# A nanobody against a diatom thiaminase-2/PQQC domain protein

The target was a thiaminase-2/PQQC domain-containing protein from diatoms (Bacillariophyta), and the sequence used may be just one domain of it. The binding site lay on a surface built mostly of helices.

Target sequence: MHTGFFREWGIDAAGVQQMPDTLLYTSYLKRVVATRPHAEGLVALLPCYWVYFHVGKCMLRLREELGNSVKRMPAFDAWIDMYAGEVFEQRVNEYIQLVDAACSTASSDTFNEMSNHFITACKLEYMFWDQALALKTWPHFDVI

Starting nanobody: EVQLVESGGGLVQAGGSLRLSCVASGITFPPPYMAWYRQPPGNERDWVATIFLSTTRYADSVKGRFTVSRDNAKNTLYLQMNSLEPEDTATYYCWDYLNDIWGQGTLVTVSS

Co-folded model of the target and the binder:
């Protein structure tokens, strides 16, 4: 599921007007960071780091397989170099260590909340990518 | 291609020990959220253990007897099973949440 999701989305992502799932995802993250204990905010942001790193590595592998057979805009190559690069990898590893330290000292209840935030953030990340791929817009309300 | 391959199952007498391996390929290892599940004969899959980053959690039925570990250099997740009981007889699966991929499973049979 997630591997297929990354392949479908990593090539076709394009800038569009703010869409419902983008607003939902950013609003969720802002709320957790602003209103929940620090550890929950740390873990809610983890998918932003790990998923982009993973997608970057996947796209790097695809680029190497395709070589010069596919012409790409320079922005796509820059994106791949950024998220598959060693500097970003180091940032991701440092962030993982920070989240891991918070998990290791968490009570069972706090750990359960952290795990729920990770799962929720992953789902919202999936919806964000799915929205971009499908070019989803706001629901239509004729009655109002 | 993303794959998880379990191994290390087999026949063991009650009270014995066994270590299962789950070798990952085609993924960024370690994934943040992996788990072990088991499916007893004729039953549904039951959660056994989770590893989230470096933190592990266990089902009550295996707590104190089973230990999850991993070797990042080998892209391998382990399940060390001690003090095995006949009720532990099942096919054991590893799972990567983010890629939603399961291994093929490895059969553990605990005889009395």
């Amino acid at each position: 599921m997630h591997t297929g999701f990354f392949r479908e989305w990593g090539i076709d992502a394009a800038g569009v007007q703010q869409m419902p799932d983008t607003l939902l995802y950013t609003s969720y993250l802002k709320r957790v960071v602003a209103t929940r204990p620090h550890a929950e905010g740390l873990v809610a942001l983890l998918p932003c780091y790990w998923v982009y790193f993973h997608v970057g590595k996947c796209m790097l592998r695809l680029r190497e397989e395709l070589g010069n057979s596919v012409k790409r805009m320079p922005a796509f190559d820059a994106w791949i170099d950024m998220y598959a690069g060693e500097v970003f990898e180091q940032r991701v590893n440092e962030y993982i260590q920070l989240v891991d330290a918070a998990c290791s000292t968490a009570s069972s209840d706090t750990f359960n909340e952290m795990s729920n935030h990770f799962i929720t953030a992953c789902k919202l990340e999936y919806m964000f990518w799915d929205q971009a791929l499908a070019l989803k817009t706001w629901p239509h309300f004729d009655v109002i | 291609e993303v794959q998880l391959v379990e191994s290390g199952g087999g026949l063991v007498q009650a009270g014995g020990s066994l270590r299962l391996s789950c070798v990952a390929s085609g993924i960024t290892f370690p994934p943040p959220y992996m788990a072990w599940y088991r499916q007893p004969p004729g039953n549904e899959r039951d959660w056994v253990a989770t590893i989230f980053l470096s933190t592990t959690r266990y089902a009550d039925s295996v707590k104190g007897r089973f230990t999850v570990s991993r070797d990042n250099a080998k892209n391998t997740l382990y399940l060390q099973m001690n003090s095995l009981e006949p009720e532990d007889t099942a096919t054991y699966y590893c799972w990567d949440y983010l890629n939603d991929i399961w291994g093929q499973g490895t059969l553990v049979t605990v005889s009395s």

Residues are numbered sequentially along each chain, not by an antibody convention. All structures and binding effects here were predicted by a model, so experiments might show something different.

At the start, the binder's CDR1 lay against target Trp50, His54, Phe118 and Ile119. CDR2 met a largely nonpolar patch that included target Val43, Leu46, Ile96, Cys103 and Phe111, while CDR3 reached target Trp50, Phe118, Ile119 and Cys122. Each mutant carried one swap and was compared with the best design up to that point, called the reference.

## CDR3 and CDR1 around target Trp50

With L98I in CDR3, the binder's predicted hold on the target was essentially unchanged. Binder Leu98 had rested against target Trp50, Phe118 and Cys122, and isoleucine kept the same partners. Nearby, binder Pro31 also came to touch Trp50. Leucine and isoleucine are equal in size and differ in branching, which this patch seemed to tolerate. The starting design remained the reference.

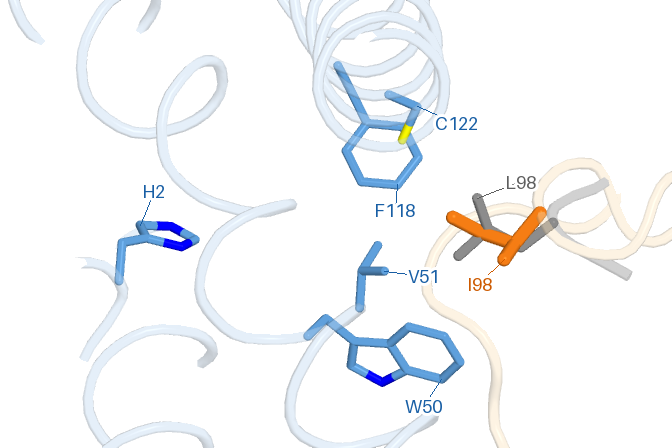
L98I is shown near target Trp50, Phe118 and Cys122, with the old side chain gray, the new one orange and target residues blue. Only one of the repeated predictions is pictured each time, with dashes for its possible hydrogen bonds; the description keeps to bonds found in a majority of the models.

In the presence of G26A in CDR1, modelled binding appeared enhanced. Neither glycine nor alanine made a lasting contact with the target, and the differences lay further along the loop. Binder Phe29 took over from Thr28 against target Trp50 and His54, binder Tyr33 gained contact with target Ser115, and binder Leu98 lost its contact with Trp50. Alanine restricts the backbone more than glycine does, so it may have favored a loop shape that presented the Phe29 ring. This mutant became the reference.

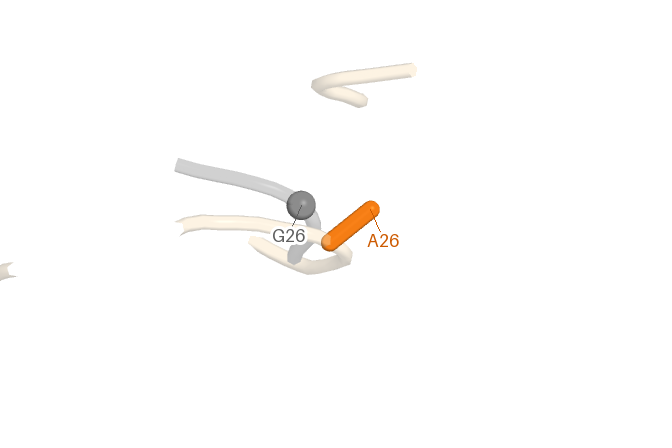
G26A is shown with the old binder laid onto the new pose and no target residue close enough to draw.

## CDR2 beside target Cys103 and Phe111

With T55H, predicted binding came out far weaker than for the reference. Binder Thr55 had sat against target Cys103 and Phe111, whereas the mutant could not be placed reliably on the target. A rigid imidazole ring may have been too bulky there, although there were no new contacts to confirm this. Threonine stayed.

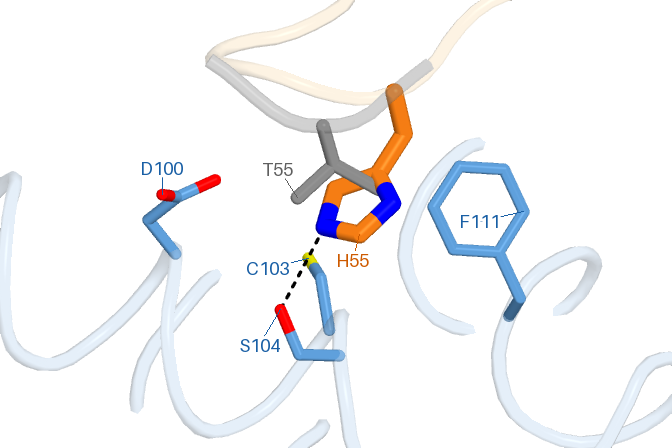
T55H is shown with target Asp100, Cys103, Ser104 and Phe111.

With R57D, the binder's modelled grip loosened. In the reference, binder Arg57 lay against target Phe111 and hydrogen-bonded to the backbone of target Cys103 and Ala106. Aspartate made no persistent contact. Being short and negatively charged, it can neither reach as far as arginine nor donate hydrogen bonds to backbone carbonyls, which probably explained the loss. The swap was dropped.

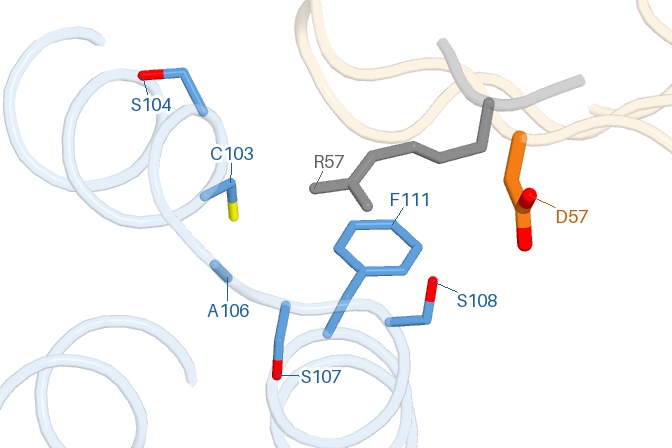
R57D is shown with target Cys103, Ala106, Ser107 and Phe111.

In the presence of T55M, computed binding appeared diminished. Methionine kept threonine's contacts with target Cys103 and Phe111 and reached on to Ala106 and Met114, but the whole binder shifted. Binder Phe52 and Arg57 lost their contacts with Cys103. Binder Phe29 left target His54 for target Phe53 and Val92, and binder Thr28 also met that phenylalanine. The longer side chain apparently gained its contacts at its neighbors' expense, and it was not kept.

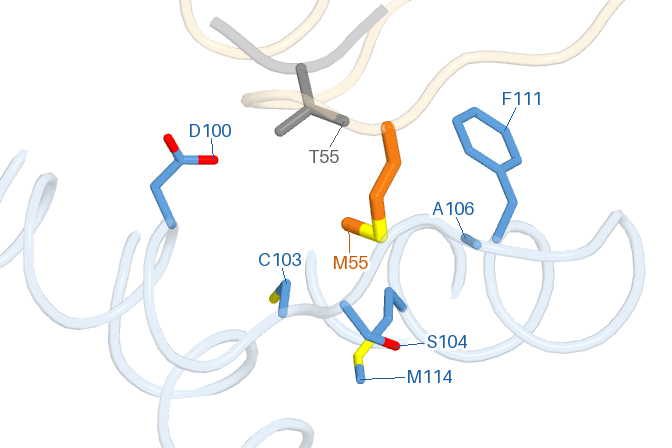
T55M is shown with target Cys103, Ala106, Phe111 and Met114.

With R57Y, binding was predicted to be far weaker than for the reference. Arginine had linked the binder to the backbone of target Cys103 and Ala106 and touched Phe111, but the tyrosine mutant had no dependable binding arrangement. A stiff ring with a single hydroxyl was plausibly a poor substitute for a flexible chain tipped with hydrogen-bond donors. Arginine was retained.

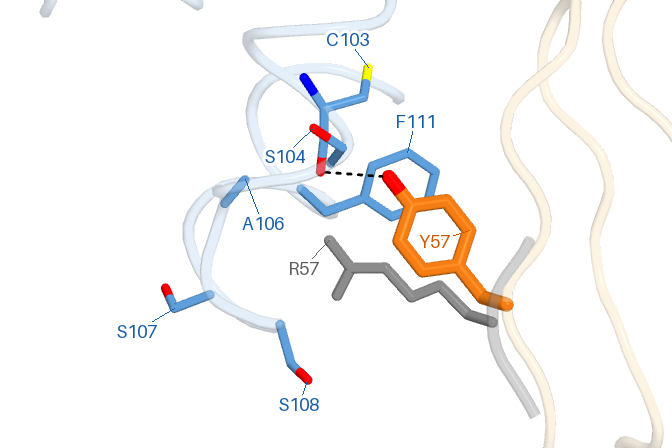
R57Y is shown with target Cys103, Ala106, Ser108 and Phe111.

## CDR2 from target Leu46 to Phe111

With L53D, the predicted hold loosened sharply. Binder Leu53 had nestled against target Leu46, Val99 and Asp100, and with aspartate the binder's position became uncertain. A likely cause was the cost of burying a charge among nonpolar side chains, made worse by the like charge of target Asp100. The reference stood.

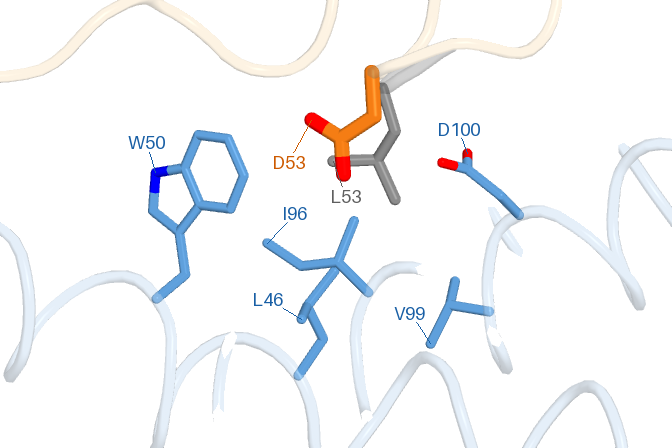
L53D is shown with the mutant laid onto the earlier design's pose, near target Leu46, Val99 and Asp100.

In the presence of L53F, predicted binding appeared stronger. Like leucine, phenylalanine touched target Leu46, but it exchanged Val99 and Asp100 for target Trp50, Ile96 and Phe118. The larger ring seemed to fill this hydrophobic pocket better and to benefit from aromatic neighbors, a reading that also fit the aspartate result. L53F joined G26A in the reference.

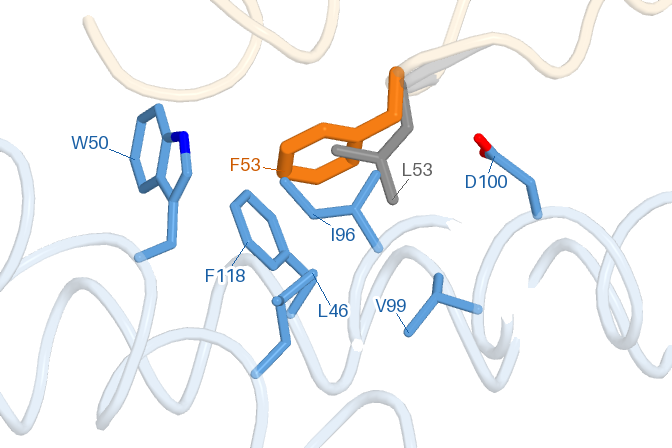
L53F is shown with target Leu46, Trp50, Ile96 and Phe118.

With T55R, modelled binding came out much weaker than for the reference. Arginine kept threonine's contact with target Phe111 and hydrogen-bonded to the backbone of target Cys103 and Ala106, yet the binder moved. Binder Tyr33 lost target Ser115, binder Phe29 left target His54 for target Phe53 and Glu89, and binder Thr28 also met target Phe53. As with methionine, a long side chain here seemed to displace the binder, and new hydrogen bonds did not compensate. The swap was discarded.

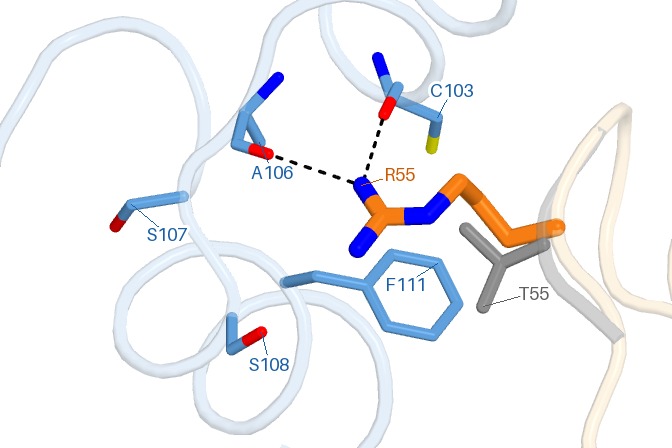
T55R is shown with the old binder laid onto the new pose, near target Cys103, Ala106 and Phe111.

## CDR1 and CDR3 along the helix bearing target Ile119

With Y33F in CDR1, the computed hold stayed about the same. Removing the hydroxyl cost a hydrogen bond to target Ser115, while the ring still lay against Ser115 and Ile119. Elsewhere, binder Pro30 met target His54, and the binder's own Asp100 formed a salt bridge with target Lys123. Either the hydrogen bond was worth little or these gains offset it. The reference kept Tyr33.

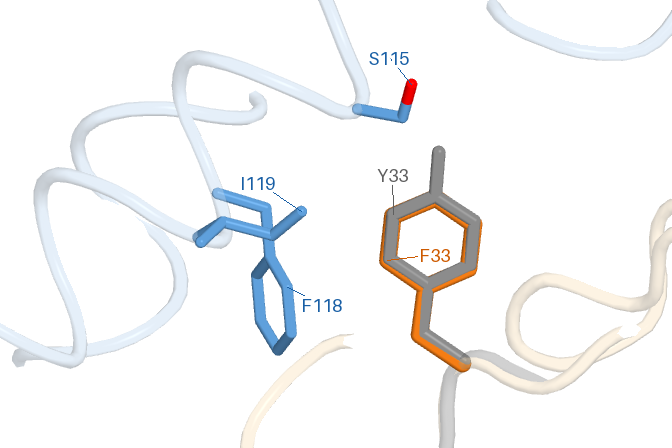
Y33F is shown with target Ser115, Phe118 and Ile119.

In the presence of Y97R in CDR3, binding appeared enhanced in the prediction. Binder Tyr97 had only grazed target Ile119. Arginine settled against target Asn116 and Ile119 and hydrogen-bonded to Ser115 and Asn116, while binder Tyr33 gave up its hydrogen bond to Ser115 and its contact with Ile119. Arginine probably suited this mixed surface because its stem can cover nonpolar atoms while its tip engages polar ones. Y97R was carried forward with G26A and L53F.

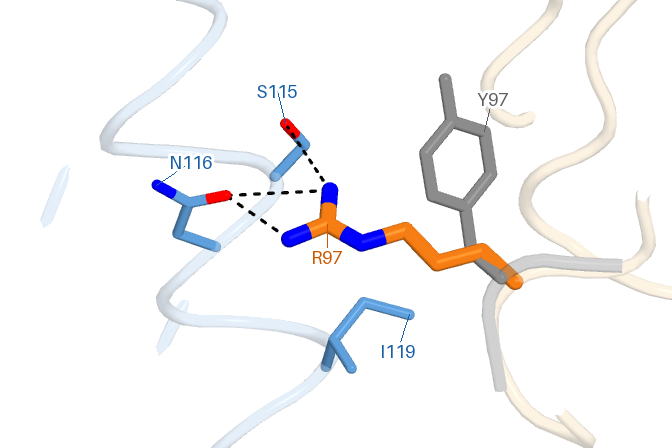
Y97R is shown with target Ser115, Asn116 and Ile119.

With L98F, predicted binding came out about equal to the reference. Binder Leu98 now touched target Trp50, Ile119 and Cys122, and phenylalanine kept Trp50 and Cys122 but not Ile119. Together with the isoleucine mutant, this suggested a position that accepted several hydrophobic shapes without rewarding extra bulk. Leucine remained.

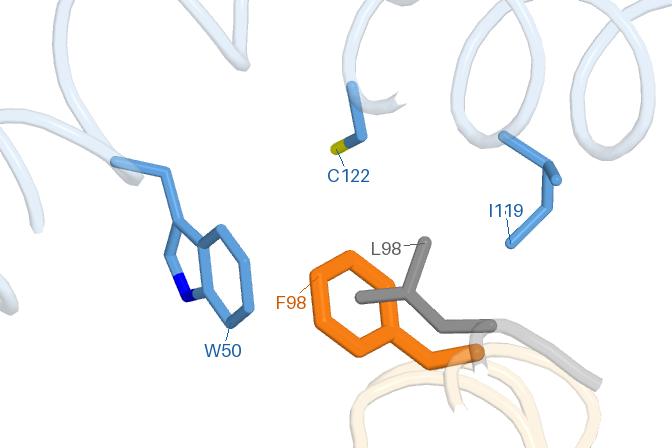
L98F is shown with target Trp50, Ile119 and Cys122.

## CDR2 near the loop at target Ala106

With T55V, the binder's modelled hold was much as before. Valine preserved threonine's contacts with target Cys103 and Phe111 and added Asp100 and Ser104. It has nearly the shape of threonine, with a methyl in place of the hydroxyl. Since histidine, methionine and arginine had all fared worse, compactness seemed to matter more here than polarity. The reference kept Thr55.

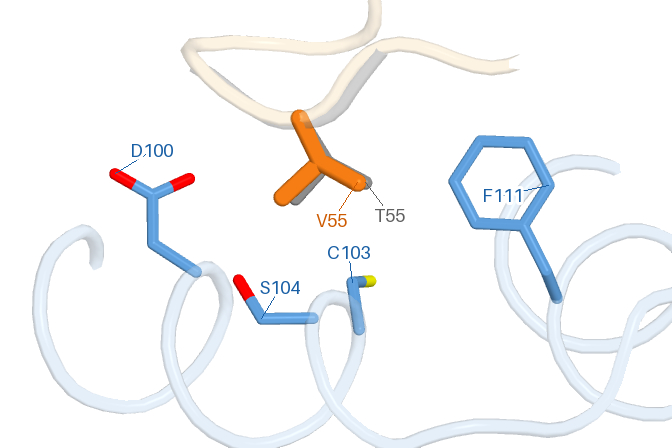
T55V is shown with target Asp100, Cys103, Ser104 and Phe111.

In the presence of R57Y, now on a reference that included L53F and Y97R, predicted binding appeared diminished. Tyrosine touched target Phe111 and hydrogen-bonded to the backbone of Cys103, but lacked arginine's bond to Ala106. Binder Thr50 and Thr55 lost contact with Phe111 as binder Tyr33 gained it, and binder Phe52 lost target Ser115. The penalty was milder than before, suggesting that a swap's cost depended on the surrounding sequence. Arg57 again stayed.

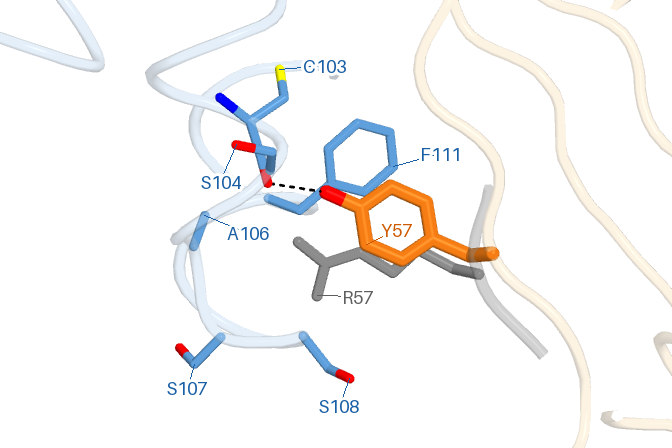
R57Y is shown with target Cys103, Ser104, Ala106 and Phe111.

## The CDR1 rim and the CDR2 center

With P30W, computed binding came out about level with the reference. Binder Pro30 had only brushed target Trp50, and tryptophan did no more. A large ring presumably offered little at a position that scarcely engaged the target, and the swap was not adopted.

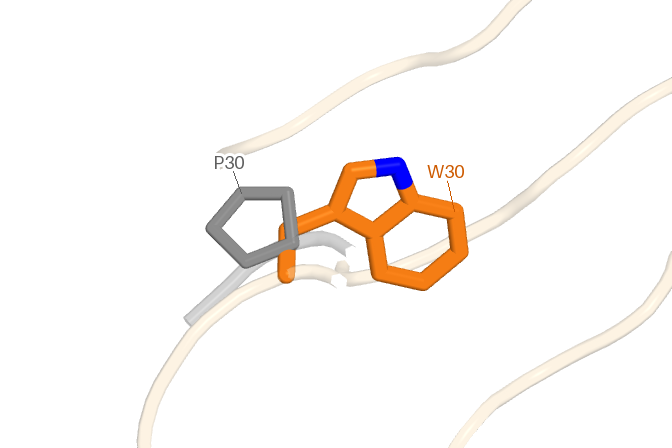
P30W is shown with no target residue close enough to draw.

With F52K, the predicted grip loosened greatly. Binder Phe52 had been surrounded by target Val43, Cys103, Phe111, Ser115 and Phe118, and the lysine mutant yielded no trustworthy placement. The swap probably both removed a broad packing surface and put a charge in mostly nonpolar surroundings. Phenylalanine was retained.

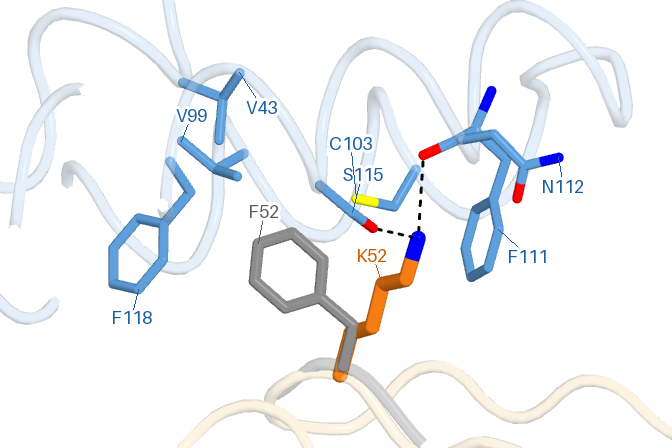
F52K is shown with target Val43, Cys103, Phe111, Ser115 and Phe118.

## The surface at target Asn116 and the pocket at target Leu46

In the presence of R97L, modelled binding appeared reduced. Leucine still touched target Ile119, but lost arginine's packing against Asn116 and its hydrogen bonds to Ser115 and Asn116. Binder Phe52 also lost contact with Ser115. Both leucine and tyrosine had reached only Ile119, supporting the inference that arginine's advantage lay in its polar contacts. Arg97 stayed.

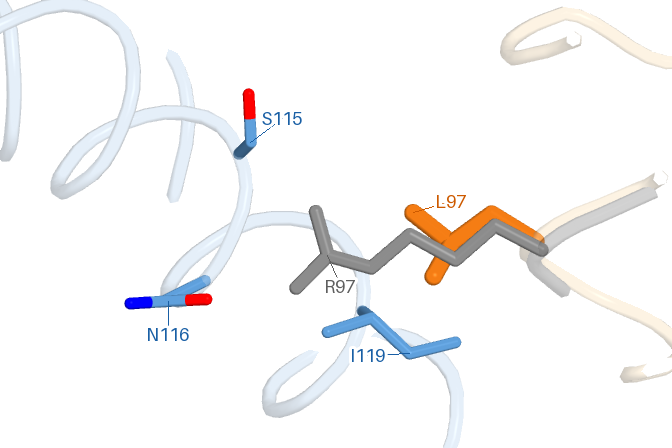
R97L is shown with target Ser115, Asn116 and Ile119.

With F53W in CDR2, predicted binding came out about the same as for the reference. Tryptophan kept phenylalanine's contacts with target Leu46, Trp50, Ile96 and Phe118 and added target Asp100, to which binder Thr55 also gained hydrogen bonds. The pocket seemed to accept either ring, but the contacts did not explain why these additions brought no benefit. The binder kept Phe53.

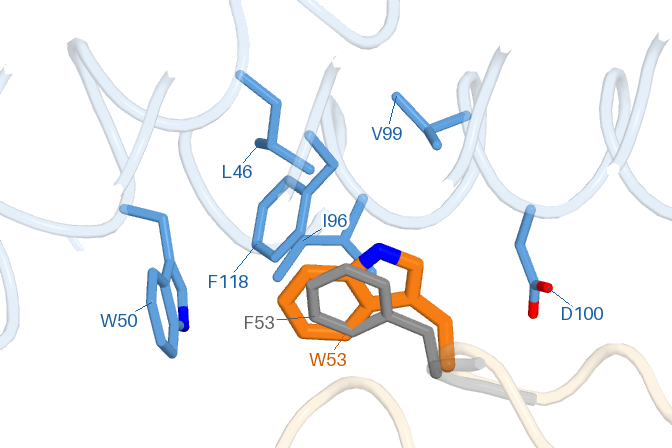
F53W is shown with target Leu46, Trp50, Ile96, Asp100 and Phe118.

## The whole interface

The best design carried G26A, L53F and Y97R. It was predicted to bind far better than the starting nanobody, with moderate confidence in the modelled interface.

Final sequence: EVQLVESGGGLVQAGGSLRLSCVASAITFPPPYMAWYRQPPGNERDWVATIFFSTTRYADSVKGRFTVSRDNAKNTLYLQMNSLEPEDTATYYCWDRLNDIWGQGTLVTVSS

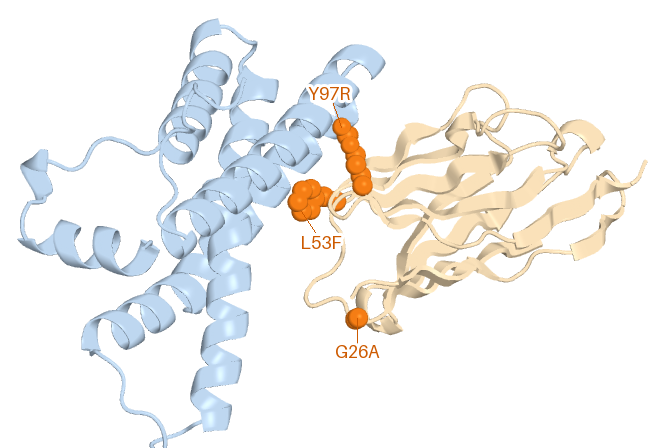
The final complex is shown with the target pale blue, the binder pale orange and the side chains that differ from the start as orange spheres.

The predictions favored a hydrophobic center supplied by CDR2. That meant phenylalanine at binder position 52, among target Val43, Phe111 and Phe118, and phenylalanine or tryptophan at 53, against target Leu46, Trp50 and Ile96. Beside them, they favored a compact threonine or valine at binder position 55 and an arginine at 57 that reached the backbone of target Cys103 and Ala106. Binder Ser54 hydrogen-bonded to target Asp100, but was never varied.

In CDR3, the predictions favored arginine at 97, facing target Ser115 and Asn116, and accepted leucine, isoleucine or phenylalanine at 98. In CDR1, they preferred alanine to glycine at 26, possibly because it helped set binder Phe29 against target Trp50 and His54, and they tolerated the swaps tried at 30 and 33.

They weighed against charges in the hydrophobic center (lysine at binder position 52, aspartate at 53), bulky side chains at 55, and replacements for either arginine that gave up hydrogen bonds to the target.